Reading a nanobody interface on a VRR-NUC domain protein

The surface covered by this nanobody is made of two helices rich in charged side chains, a short hydrophobic strand and the neighbouring loops. It belongs to our target, a VRR-NUC domain-containing protein from Bacteroidota. All structures and outcomes here are model predictions, and experiments might show different effects on binding.

Target sequence: MKSLEGKLQTECFKWFRYAYPKYKKLFYAIPNGGSRNKIEAKNLKLQGVVPGVSDTCLAVPRNGYHGLYIEFKYGKNDLSDDQEEFLDEVKKQGYATAVVWTFDEFEKVITEYLK

Starting nanobody: EVQLLESGGGLVQAGDSLRLSCAASGRTSSLQGMGWFRQAPGKEREFVAAISWLFGYTYYADSVKGRFTISRDNAKNTVYLQMNSLKPEDTAIYYCAASRSFFISELSTGNSYTYWGQGTQVTVSS

Numbering runs sequentially along each chain and follows no antibody scheme. At the start, the binder's CDR1 loop lies against the target helix carrying D81, E84 and L87. CDR2 reaches from the target's Y65 to the second helix, around V109 and Y113, and CDR3 meets that helix and the target's W101. Mutations are always in the binder, and each mutant is built on the running best and compared with it.

What happens if we combine S29->A in CDR1 with F102->I and F103->Y in CDR3?

Result: The mutant is predicted to bind more tightly and becomes the running best. A29 gives up the serine's side-chain hydrogen bonding to the target's E84 but keeps its backbone bond and its contact with E84 and L87. I102 rests on the target's E105, K108 and V109, as phenylalanine did, while Y103 draws back from D104 and E105 to lie on K108. A methyl group may suit the hydrophobic L87, but we cannot credit any one mutation.

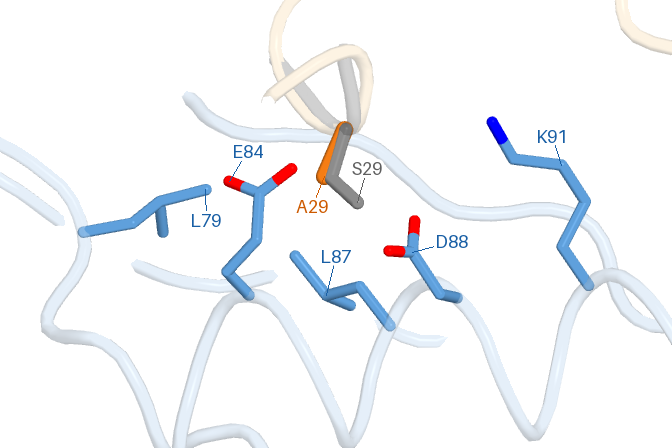
S29->A beside the target's E84 and L87, with the old side chain gray, the new one orange and target residues blue. These views use one predicted model apiece and draw its polar contacts as dashes; the text follows the consensus of the predictions, so the two can differ.

How does the binder fare with T28->N in CDR1 and R100->S in CDR3?

Result: It is expected to be a far weaker binder, and cannot be placed reliably on the target. Previously, T28 made a backbone hydrogen bond to the target's E84 and R100 lay against its W101. Serine is too short to cover a tryptophan ring as arginine can, which is one possible cause.

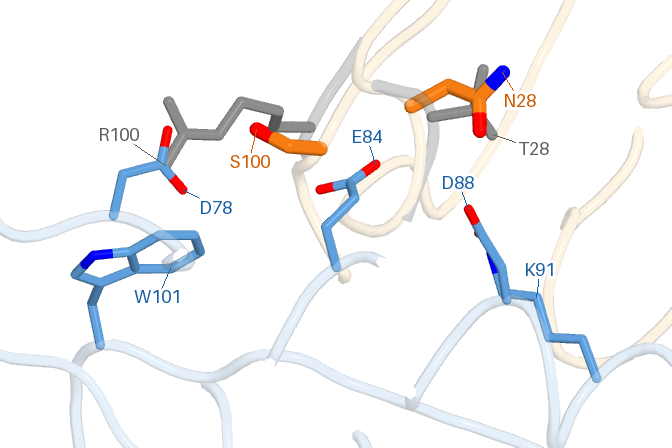
T28->N and R100->S with the target's D78, E84 and W101.

What about T28->P on its own?

Result: Predicted binding is about the same, so the running best stays. Proline has no backbone NH to donate, and the bond to the target's E84 gives way to a faint touch on E84 and K91. That bond appears dispensable.

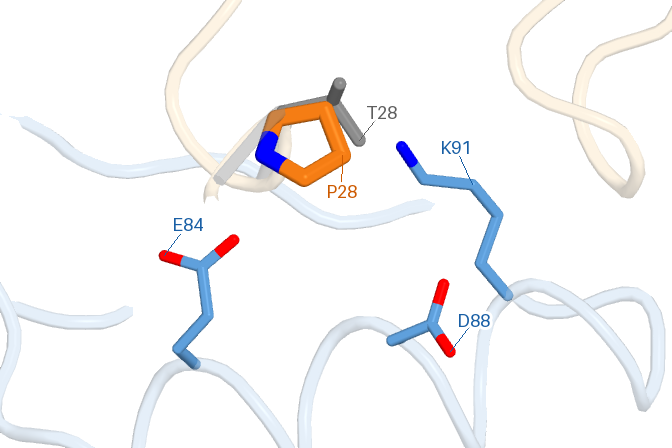
T28->P near the target's E84, D88 and K91.

What does W53->L do in CDR2?

Result: The modelled interface improves, and L53 is carried forward. The tryptophan only grazed the target's Y65 and K91, and leucine grazes just Y65. Elsewhere, the binder's Y103 gains contact with the target's E105. A smaller side chain may let the loops settle better, though these contacts do little to explain the gain.

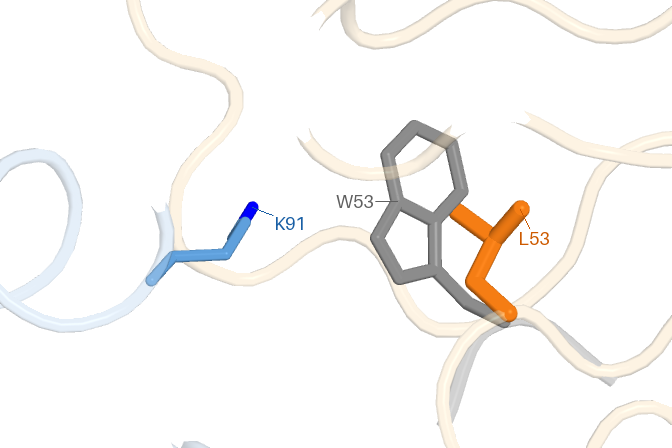
W53->L near the target's K91.

Suppose we make L53->D and L54->G together in CDR2?

Result: The mutant is predicted to bind far more weakly, with no dependable docking position. L53 was peripheral, but L54 lay against the target's Y65 and A96 and made a backbone hydrogen bond to Y65. Glycine removes that hydrophobic side chain and aspartate adds a charge next door, and either could be costly.

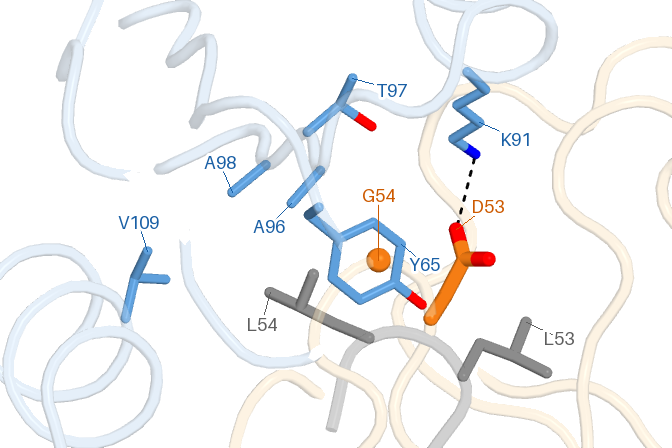
L53->D and L54->G with the target's Y65, K91 and A96.

Where do R100->E and I102->M take CDR3?

Result: The modelled interface deteriorates sharply, leaving the binder's position uncertain. In the running best, R100 forms a salt bridge with the target's D78, and I102 covers its E105, K108 and V109. Methionine is still hydrophobic, whereas glutamate turns attraction to D78 into likely repulsion. The charge reversal is the more natural suspect, although it is not tested alone.

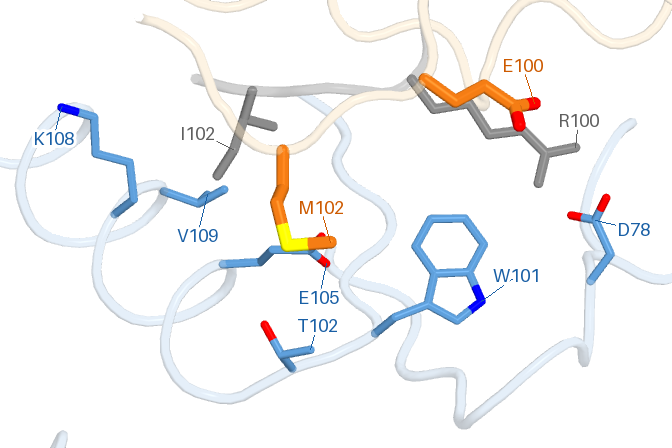
R100->E and I102->M, laid onto the earlier design's pose, with the target's D78, W101, E105 and V109.

What follows from R27->H and A29->N in CDR1, together with I102->Y?

Result: We get what is expected to be a weaker binder. R27 had salt bridges to the target's D81 and E84 and a hydrogen bond to the L79 backbone. H27, shorter and mostly uncharged, offers just a hydrogen bond to D81 and contact with E84. N29 adds hydrogen bonds to the target's E84, D88 and K91, and Y102 bonds to the V99 backbone but leaves K108. The binder's T28 also loses its bond to E84. The new hydrogen bonds apparently do not make up for what is lost.

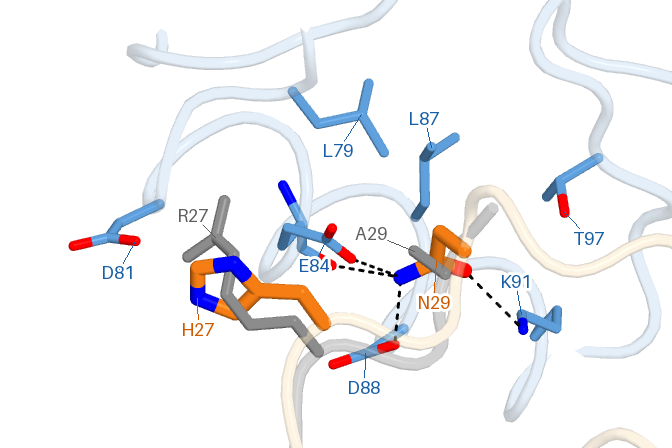
R27->H and A29->N with the target's L79, D81, E84, D88 and K91.

How do L54->F and Y57->N in CDR2 combine with Y103->F?

Result: This mutant is predicted to bind more weakly. F54 trades the target's Y65 and A96 for L68, T97, A98, V109 and Y113, and F103 spreads from E105 onto D104 and K108. N57, however, has no lasting contact, whereas tyrosine both lay against and hydrogen-bonded to the target's E112. The binder's Q32 gains a hold on the target's V99, but F55 leaves Y113 and R100 loses its salt bridge to D78. The larger ring at 54 may crowd out its neighbour F55.

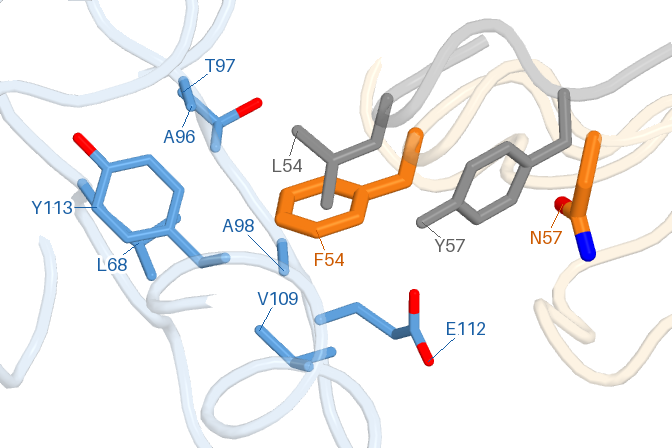
L54->F and Y57->N with the target's L68, A98, V109, E112 and Y113.

What is the effect of A29->Q with Y103->D?

Result: The modelled interface deteriorates greatly. Q29 keeps alanine's contacts and adds hydrogen bonds to the target's D88 and K91, while D103 exchanges contact with E105 for a salt bridge to K108. Meanwhile the binder's Y57 no longer rests on E112, and R100 loses its bridge to D78. Exposed polar bonds compete with water, and D103 sits by a helix bearing the acidic D104 and E105, so these gains may be worth little.

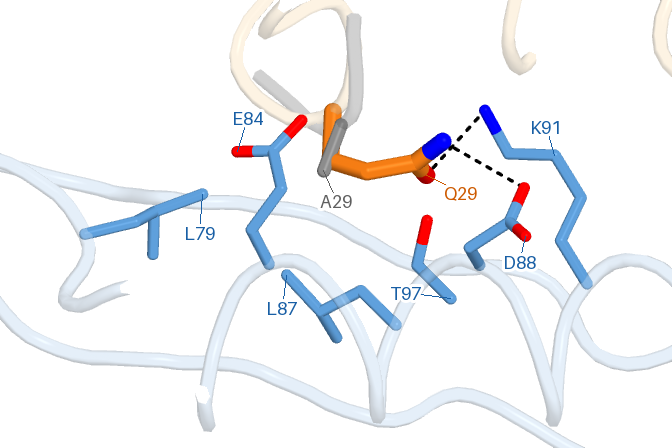
A29->Q with the target's E84, L87, D88 and K91.

And if we make G26->L and R27->K in CDR1, plus F55->L in CDR2?

Result: A much weaker binder is expected, and no trustworthy complex emerges. G26 only brushed the target's E84, but glycine allows backbone shapes that leucine resists. Lysine keeps the charge of R27 without its broad hydrogen-bonding group, and leucine offers less surface than F55 laid over the target's V109, E112 and Y113. Any of these could contribute.

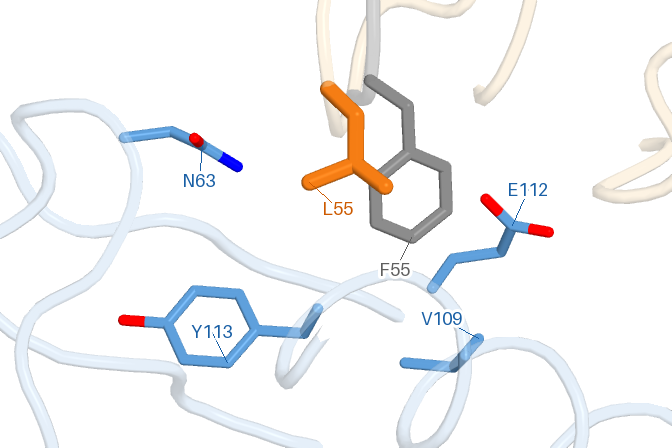
F55->L with the target's V109, E112 and Y113.

What do we see when R27->K is paired with Y103->H?

Result: The pair is predicted to bind more weakly. K27 keeps the salt bridge to the target's D81 and still touches E84, but loses the bridge to E84 and the bond to the L79 backbone. H103 makes no persistent contact where tyrosine met the target's E105, and the binder's Y57 stops resting on E112. Charge alone may not replace arginine's ability to reach several partners, though histidine could share the blame.

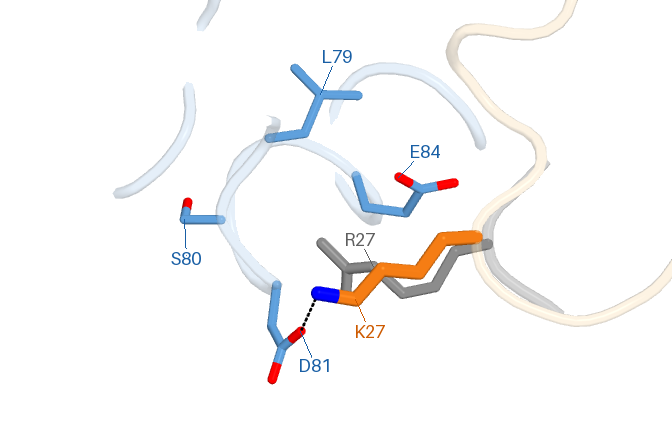
R27->K with the target's L79, D81 and E84.

How does the design respond to R27->D, S30->F and L54->S?

Result: It is expected to be a far weaker binder, with no convincing placement. Aspartate brings negative charge to where R27 paired with the target's D81 and E84. Phenylalanine adds bulk where the small S30 met the target's V99, and serine removes the hydrophobic surface that L54 set against Y65 and A96. We cannot separate these effects.

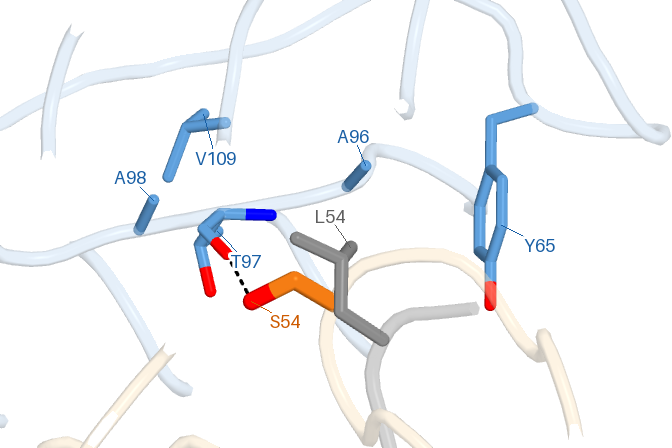
L54->S with the target's Y65, A96 and A98.

What does A29->E do by itself?

Result: The mutant is predicted to bind much more weakly, and its position on the target becomes unreliable. Alanine fitted against the target's E84 and L87, with D88 close by. A long acidic side chain here probably suffers both repulsion and crowding. This time, the loss belongs to a single mutation.

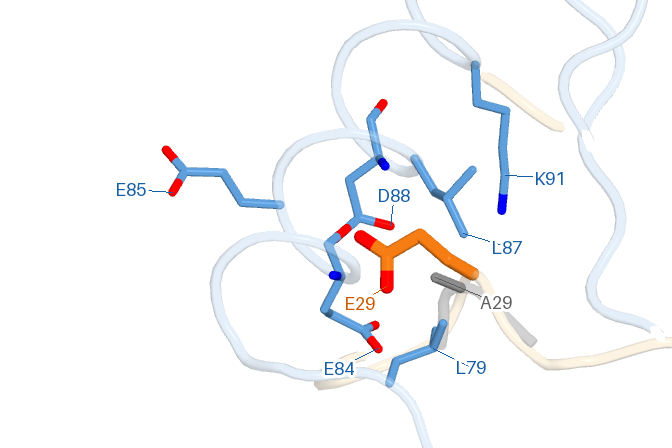
A29->E, laid onto the earlier design's pose, with the target's E84, E85, L87 and D88.

What comes of R27->N, L53->W and L54->N?

Result: The modelled interface deteriorates severely, and no binding arrangement is credible. N27 lacks the charge that paired with the target's D81 and E84, and N54 is polar where leucine met Y65 and A96. W53 reverses an earlier gain near Y65, but previous designs docked with it, so the asparagines seem the likelier causes.

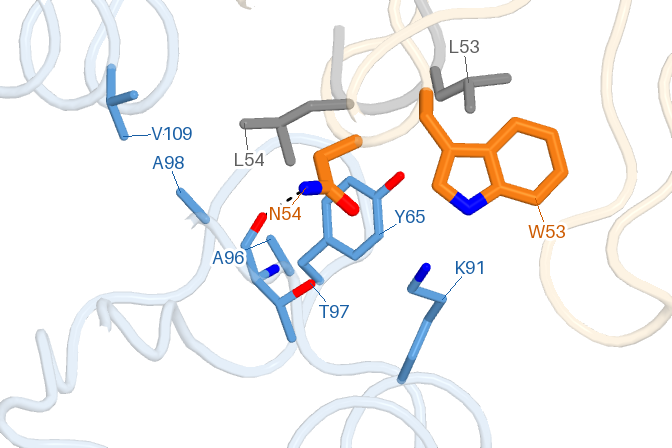
L53->W and L54->N with the target's Y65, K91 and A96.

What happens when T28->P accompanies L54->I?

Result: The mutant is expected to be a stronger binder and becomes the running best. P28 again gives up the backbone bond to the target's E84. I54 keeps its backbone bond to Y65, while its side chain shifts from Y65 and A96 to A98 on the strand. The binder's S30 moves from the target's V99 to L79, and Q32 now touches V99 and hydrogen-bonds to its backbone. Since proline alone made little difference earlier, isoleucine may drive the gain, but it is never tested separately.

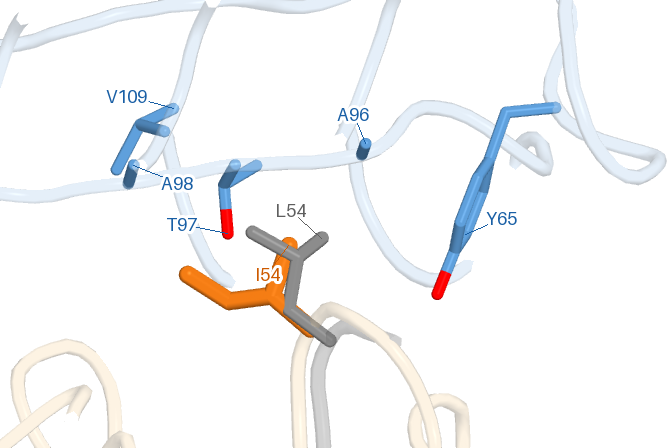
L54->I with the target's Y65, A96 and A98.

That mutant is the best overall, carrying T28->P, S29->A, W53->L, L54->I, F102->I and F103->Y. It is predicted to bind far more tightly than the starting nanobody, and its interface is modelled with confidence.

Final nanobody: EVQLLESGGGLVQAGDSLRLSCAASGRPASLQGMGWFRQAPGKEREFVAAISLIFGYTYYADSVKGRFTISRDNAKNTVYLQMNSLKPEDTAIYYCAASRSIYISELSTGNSYTYWGQGTQVTVSS

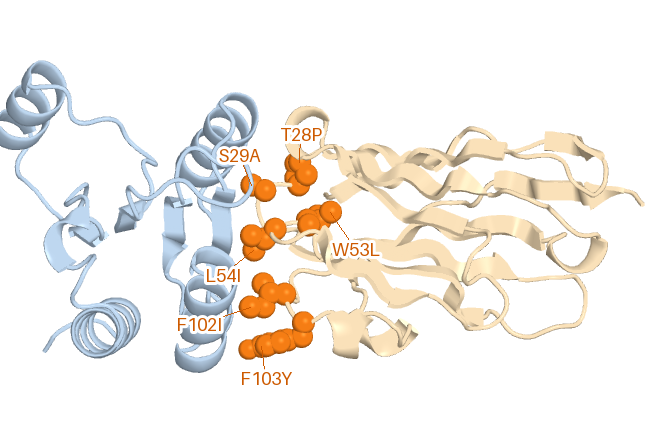
The whole final complex, with the target pale blue, the binder pale orange and the side chains that differ from the start as orange spheres.

So what does this target want from a binder? The predictions favor arginine at binder position 27, facing the acidic D81 and E84, and at 100, near D78 and W101. They favor a small, uncharged residue at 29 against L87, leucine over tryptophan at 53, and a medium-sized hydrophobic side chain at 54 beside the strand. The target's second helix is covered by the binder's F55 on V109 and Y113, Y57 on E112, I102 on V109, and Y103 on E105 and K108. In the final model, the binder's Q32 holds the strand at V99, while framework residues R72 and N74 bond to the target's Y65 and N77 to D88.

The predictions argue most directly against an acidic side chain at 29. With less certainty, because those mutations come in groups, they also disfavor acids at 27, 100 and 103, glycine or polar residues at 54, and giving up the aromatic rings at 55 and 57. Extra hydrogen bonds on this charged surface do not by themselves signal tighter predicted binding.